# A nanobody meets a lysine on a helix

A lysine on one helix of the target, a transcriptional activator from Streptosporangiaceae, meets every binding loop of the starting nanobody. All structures and binding effects here come from a structure prediction model, so they are plausible guesses rather than measurements.

Target, possibly a single domain: MLTEADEAARHAPNLALGYGHVPIYKMGVSIVLGDAGTAIDHAKEVVPNQIPTLERRGSYYTGIAEAYTLWGKTDRAVRALLIAEKIAPSEVRRSGTRQVITELLHRDPHSKLSGLRGLARRVGVTL

Starting nanobody: QVQLVETGGGLVQPGGSLRLSCTASGYTFDDYKDNWVRQAPGKGLEWLSGILSSTGNTYYVDSVKGRFTISRDNAKNTLYLQMNSLQPDDTAVYFCARVVYYNDPYDYTIYWGQGTQVTVSS

Co-folded model of the target and the binder:
């Protein structure tokens, strides 16, 4: 009987370990309040592969990017945006995410953030 | 690498209580979420509760709120689930799972215990 549970446990990387889409809304509230650390803690309430739509899954990553931008962790912000672009290209083209990309470009005058300028070009963001 | 071992399962009558334990050993990570998950006969995995190492914040699925309480003893590296008012439909194999985060909340490894049987029956 452990074999069945053992097989389920091995496939559990895709199992939701928390509330579904509720943490995305909580992330948004924390970001509005200026609390990037709490926003990232809310991201740990779910496993992203269990988020039911690609649009919402993309929003999970763009929310993380916005939180990291607020926090000043700009390399992590760009990484999250690149993942969001792969999952849901339309999400990185939304005005809110385009503003995050613009802010990151302002903070990167010497082009040290790998992948940022390629992303900006693909979504049509210029300074 | 983390090893998790659940204990405390058994047979209990309806309305009874049990406390499950999950003791972790191996490498000590700072940033993780500990979870309880169960699998009833013939059913899929059901997440029940979680606790963040960083904040101590606890989370519950609605069906167990008020009956189950998750807690940790950090000195013993042990996770607990206090289960009260048990009913026959709580019968399941109960697993603990530790989600260890590296840098980002989407960059993680999940470690699972082997499970402990809980049977609620007269």
């Amino acid at each position: 009987m452990l074999t069945e549970a053992d097989e389920a446990a091995r496939h559990a990387p895709n199992l939701a370990l928390g509330y579904g889409h509720v943490p995305i809304y909580k992330m948004g509230v924390s970001i509005v309040l200026g609390d990037a650390g709490t926003a990232i803690d809310h991201a740990k309430e779910v496993v992203p592969n269990q988020i039911p739509t690609l649009e919402r899954r993309g929003s999970y990553y763009t929310g993380i990017a916005e939180a990291y931008t607020l926090w000043g962790k700009t390399d992590r912000a760009v990484r999250a945006l690149l993942i969001a672009e792969k999952i849901a290209p339309s999400e990185v083209r939304r005005s809110g995410t385009r503003q995050v990309i613009t802010e990151l470009l302002h903070r990167d005058p010497h082009s040290k953030l790998s992948g940022l300028r390629g992303l900006a070009r693909r979504v049509g963001v210029t300074l | 690498q983390v090893q998790l071992v659940e204990t405390g399962g058994g047979l209990v009558q309806p309305g009874g209580s049990l406390r499950l334990s999950c003791t972790a050993s191996g490498y000590t990570f700072d940033d993780y979420k500990d979870n309880w998950v169960r699998q009833a006969p013939g059913k899929g995995l059901e997440w029940l509760s979680g606790i963040l190492s960083s904040t101590g914040n606890t989370y519950y699925v609605d069906s167990v709120k008020g009956r189950f309480t998750i807690s940790r003893d950090n000195a013993k590296n042990t996770l607990y689930l206090q289960m009260n008012s048990l009913q026959p439909d709580d019968t399941a194999v109960y697993f603990c799972a530790r989600v260890v985060y590296y840098n980002d909340p989407y960059d993680y490894t999940i470690y699972w215990g082997q499970g402990t049987q809980v049977t609620v029956s007269s």

Numbering runs sequentially along each chain, without an antibody scheme, making that lysine Lys44. The binder's Asp31 (CDR1), Leu52 (CDR2) and Tyr101 (CDR3) surround it, while CDR3 also reaches the target's Ile64, Tyr68 and Arg76. Each mutant is built on, and compared with, the best design so far.

## CDR3 and CDR1 against the target's helices

Q: What does Y102K do in the binder's CDR3?

A: Predicted affinity decreases. Tyr102 has no stable contact with the target, yet the lysine mutant cannot be placed reliably. The contacts do not explain this result.

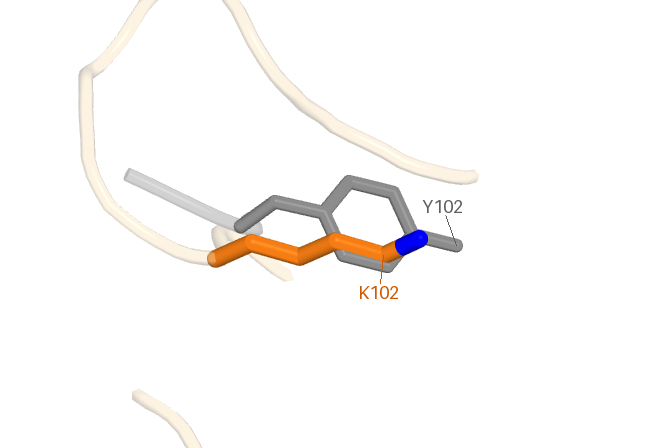
Y102K, with the old side chain gray and the new one orange; target residues, blue in other close-ups, are too distant to appear. Here and below, any dashes link polar atoms that lie close in one sampled model; some don't hold up in repeat predictions, and the text doesn't count them.

Q: What about K33R, in CDR1?

A: This mutant is predicted to bind better. Lys33 hydrogen-bonds to the backbone of target Glu45, whereas arginine bonds to the backbones of Leu17 and Lys44. Its broad guanidinium group probably helps bridge the target's loop and helix. K33R is carried forward.

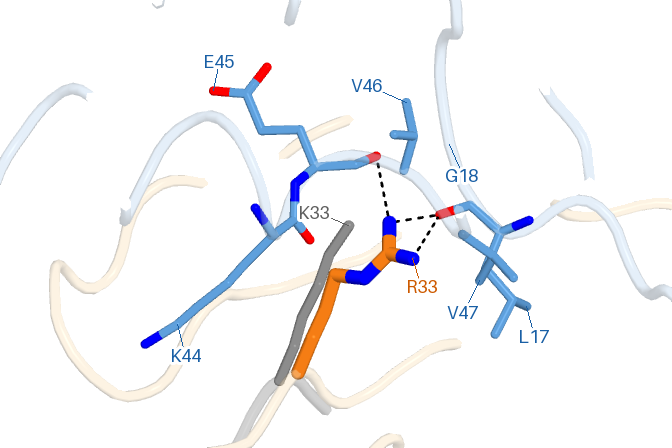
K33R with target Leu17, Lys44, Glu45 and their neighbors.

Q: How does N103D fare in CDR3?

A: Predicted affinity decreases sharply. Asn103 uses its backbone to hydrogen-bond to target Arg76, and with aspartate no dependable binding mode emerges. An acid near an arginine looks attractive, so this contact leaves the loss unexplained.

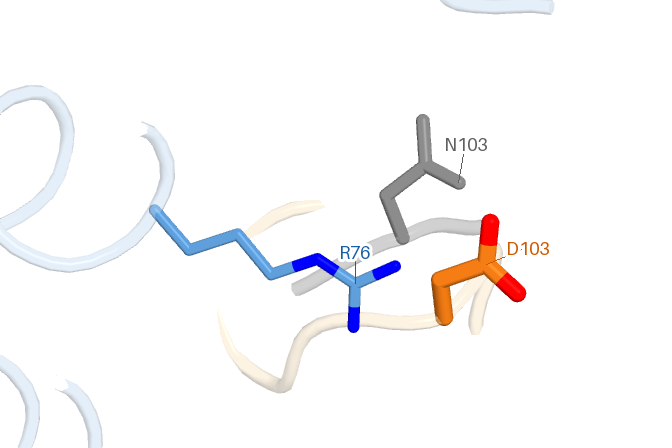
N103D beside target Arg76.

Q: What happens with Y106K, further along CDR3?

A: The mutant is predicted to bind far worse. Tyr106 rests against target Tyr61, Ile64 and Ile83, and lysine leaves the binder's position uncertain. A flexible, charged chain is probably a poor substitute for a ring on this hydrophobic patch.

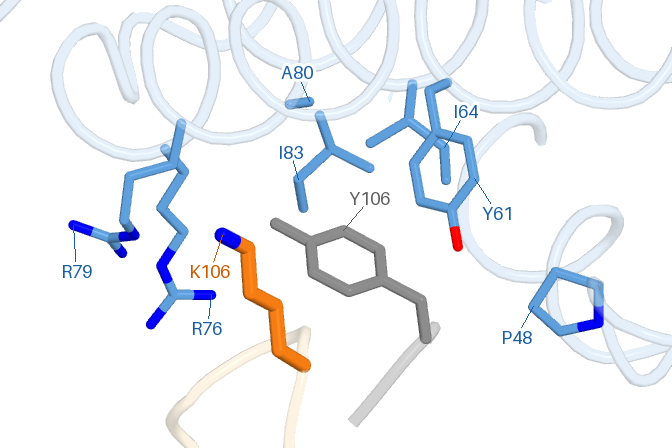
Y106K overlaid on the earlier design's pose, near target Tyr61, Ile64 and Ile83.

Q: Does D104N, in the same loop, change anything?

A: Yes, predicted affinity decreases greatly. Asp104 lies against target Tyr68 and hydrogen-bonds to it, but the similarly sized asparagine yields no reliable complex. The negative charge may matter, with target Arg76 and Arg79 nearby.

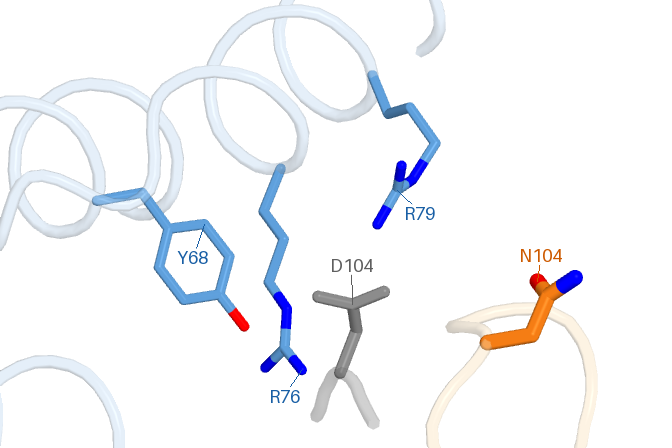
D104N overlaid on the earlier design's pose, with target Tyr68, Arg76 and Arg79.

Q: And Y101E, earlier in CDR3?

A: It is predicted to bind much worse. Tyr101 leans on target Lys44 and hydrogen-bonds to its backbone. Glutamate could in principle pair with the lysine, but the mutant finds no settled position, suggesting that the ring's shape and reach count for more.

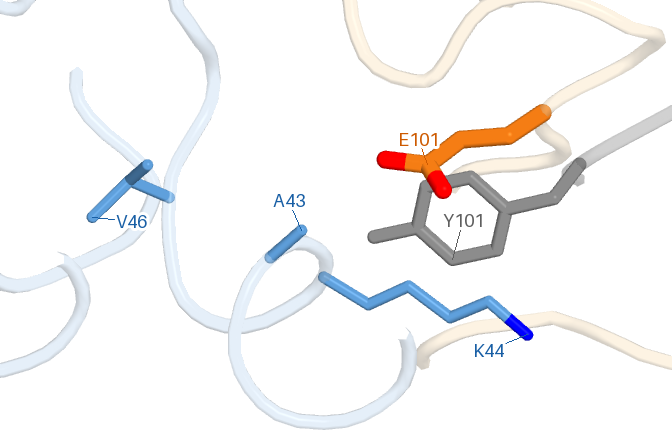
Y101E overlaid on the earlier design's pose, with target Ala43, Lys44 and Val46.

## The target's Leu17 loop and Ile64 patch

Q: What follows from N35V, at the end of CDR1?

A: Predicted affinity decreases steeply. Asn35 touches target Leu17, and with valine the complex becomes uncertain. Valine ought to suit a leucine neighbor, so the cause may lie in the nanobody's own structure.

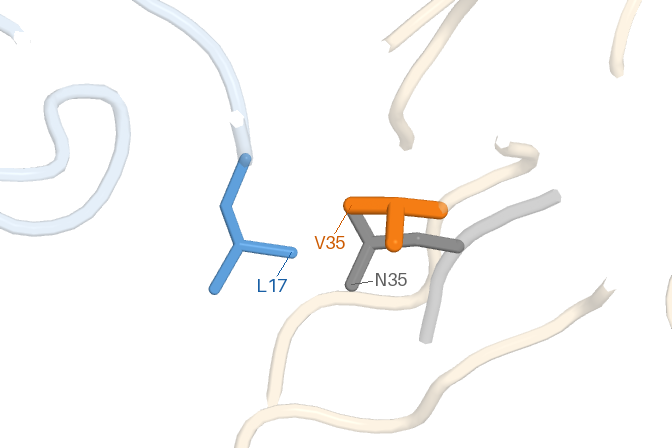
N35V next to target Leu17.

Q: How does CDR3 respond to Y106E?

A: The mutant is predicted to bind far worse. It gives up the ring that covers target Tyr61, Ile64 and Ile83, and no clear arrangement replaces the old one. Burying a carboxylate there is probably costly, despite nearby target arginines.

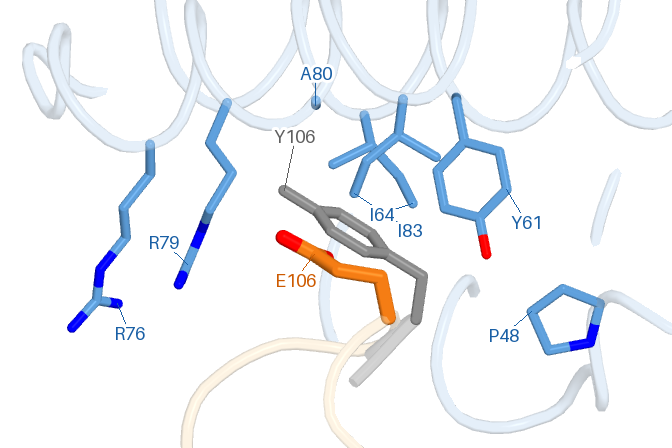
Y106E among target Tyr61, Ile64, Arg79 and Ile83.

Q: What does R33Q do in CDR1?

A: It brings a large decrease in predicted affinity. Arg33 bonds to the target backbone at Leu17 and Lys44, while the glutamine mutant has no trustworthy placement. Glutamine can donate hydrogen bonds, but it is neutral and may be too short to span the gap.

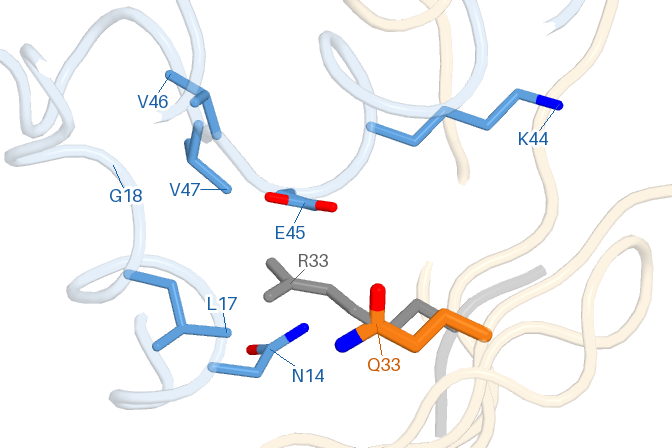
R33Q with target Asn14, Leu17, Lys44 and Glu45.

Q: And R33Y, at the same position?

A: This mutant is also predicted to bind much worse. Without arginine's backbone bridge, the complex is poorly defined. Tyrosine is long but rigid and uncharged, which suggests that size alone is not enough.

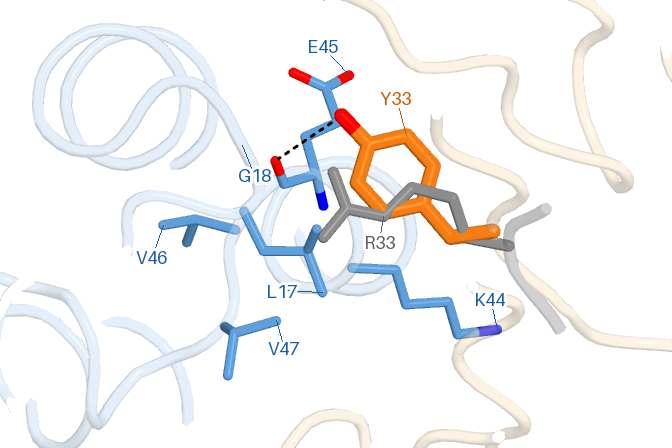
R33Y with target Leu17, Lys44 and Glu45.

## The tip of CDR3

Q: What is the effect of Y106Q?

A: Predicted affinity decreases heavily. Glutamine gives no convincing fit where tyrosine meets target Tyr61, Ile64 and Ile83. Since positive, negative and neutral replacements all fare badly, the missing aromatic surface is the likeliest common cause.

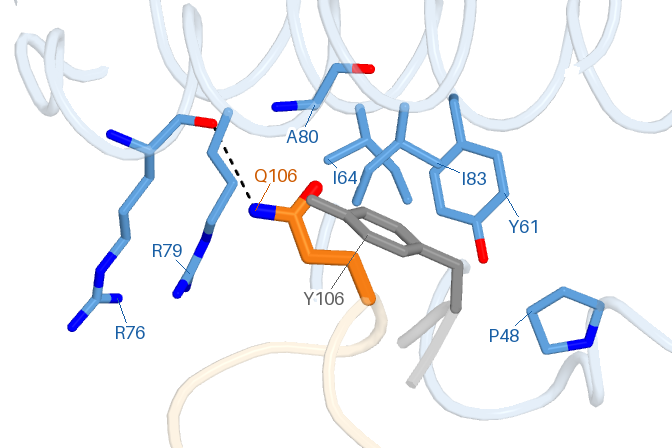
Y106Q facing target Tyr61, Ile64 and Ile83.

Q: What comes of reversing a charge with D104R?

A: The mutant is predicted to bind far worse. The aspartate that bonds to target Tyr68 is gone, and the binder's placement is doubtful. Arginine may be repelled by target Arg76 and Arg79; together with D104N, this points to a preference for an acid.

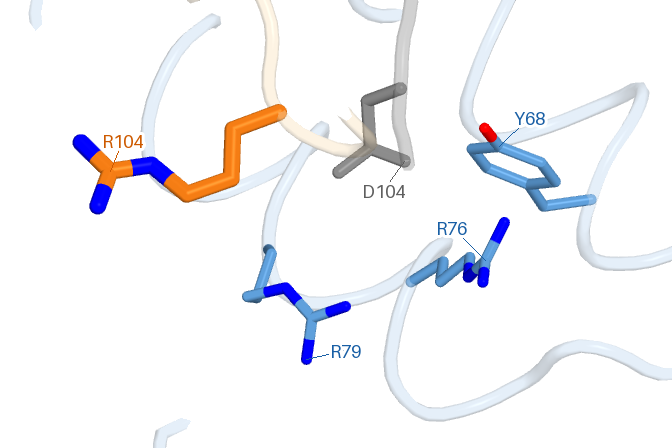
D104R overlaid on the earlier design's pose, near target Tyr68, Arg76 and Arg79.

Q: How does P105Y turn out?

A: Predicted affinity decreases by a wide margin. Pro105 nestles among target Ile40, Ala43 and Ile64, whereas tyrosine produces no reliable complex. The larger ring may not fit, or the loop may need proline's constrained backbone.

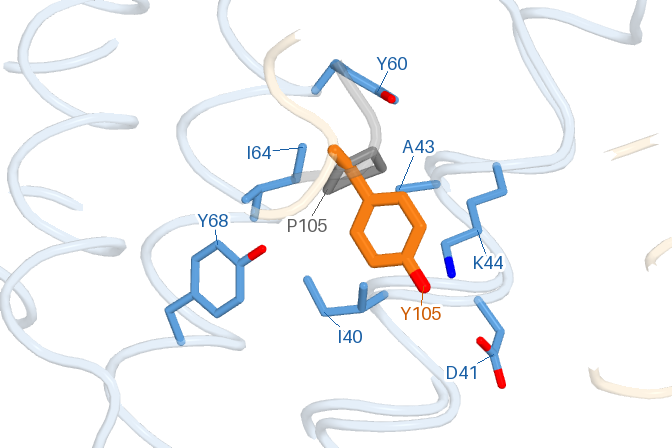
P105Y overlaid on the earlier design's pose, among target Ile40, Ala43 and Ile64.

## CDR3 from base to tip

Q: What does V99L do at the base of CDR3?

A: Predicted affinity increases greatly. Val99 sits against target Leu17, while leucine only grazes Val47. The new contacts appear elsewhere: binder Leu52 meets target Asp41, and binder Asn103 settles against target Arg76 with an added hydrogen bond. The longer side chain may adjust how the loops sit. V99L joins K33R in the best design so far.

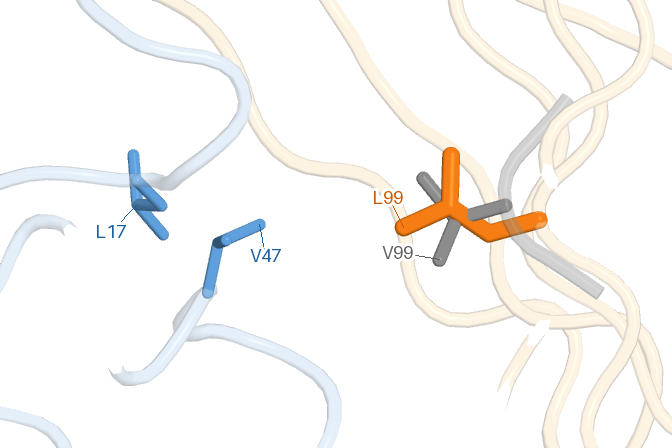
V99L with target Leu17 and Val47.

Q: What about P105I, back at the tip?

A: It is predicted to bind much worse. Proline here contacts target Ile40, Ala43, Lys44 and Ile64, and the isoleucine mutant cannot be positioned with confidence. As with tyrosine, hydrophobic bulk seems unable to replace proline's compact, rigid ring.

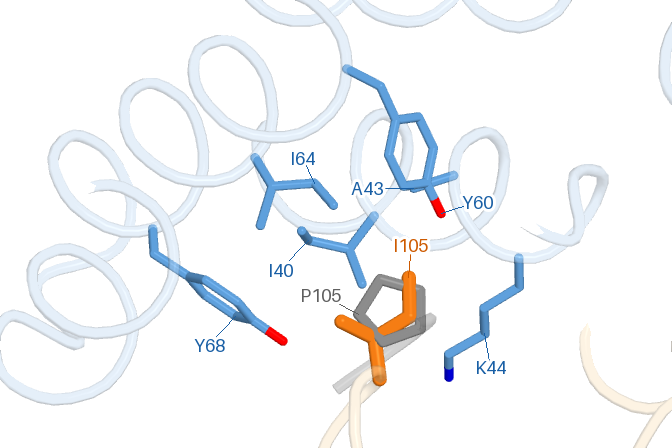
P105I among target Ile40, Ala43, Lys44 and Ile64.

## The charged surface around target Lys44

Q: How does D31Q fare in CDR1?

A: Predicted affinity decreases sharply. Asp31 forms a salt bridge with target Lys44, which neutral glutamine cannot reproduce. That loss plausibly explains why no clear binding mode remains.

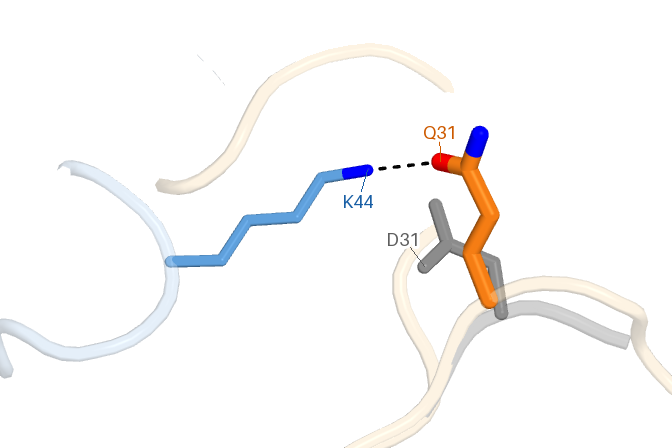
D31Q beside target Lys44.

Q: What happens with S54K, in CDR2?

A: The mutant is predicted to bind worse. Ser54 hydrogen-bonds to target Asp41, whereas lysine puts a positive charge near target Lys44, probably causing repulsion. Binder Arg33 gains a bond to the backbone of target Glu45, but binder Leu52 and Trp112 lose touch with target Asp41 and Leu15, respectively.

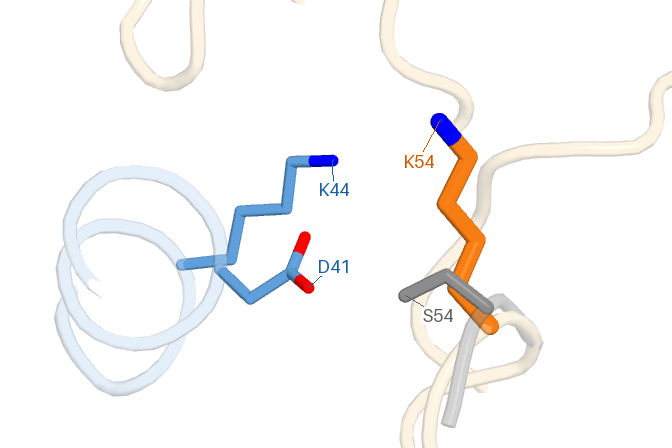
S54K with target Asp41 and Lys44.

## The whole interface

The best design overall carries K33R and V99L. It is predicted to bind far better than the starting nanobody, with moderate confidence in the modelled interface.

Final nanobody: QVQLVETGGGLVQPGGSLRLSCTASGYTFDDYRDNWVRQAPGKGLEWLSGILSSTGNTYYVDSVKGRFTISRDNAKNTLYLQMNSLQPDDTAVYFCARLVYYNDPYDYTIYWGQGTQVTVSS

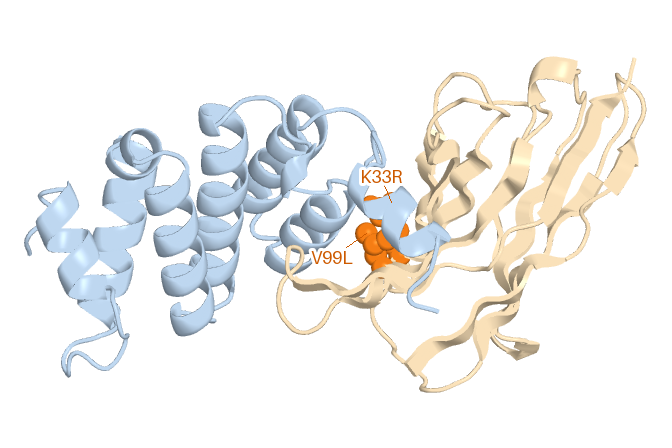
The final complex, with the target pale blue, the binder pale orange and the K33R and V99L side chains as orange spheres.

Around target Lys44, the predictions favor an acid at binder position 31, tyrosine at 101 and arginine at 33 to reach the target backbone. At 54, a small hydrogen-bonding serine is preferred to lysine.

On the target's hydrophobic patch, they favor the binder's compact Pro105 and aromatic Tyr106. Next to these, binder Asp104 bonds to target Tyr68 and, in the final design, forms a salt bridge with Arg79, while neutral binder Asn103 engages target Arg76. Leucine is preferred to valine at binder position 99, apparently for its effect on contacts elsewhere.

The predictions argue against removing the binder's acids at 31 and 104, adding positive charge at 54, enlarging Pro105, or trading the interface tyrosines of CDR3 for flexible polar side chains. They also favor keeping binder Asn35 and Tyr102, even though these make little direct contact.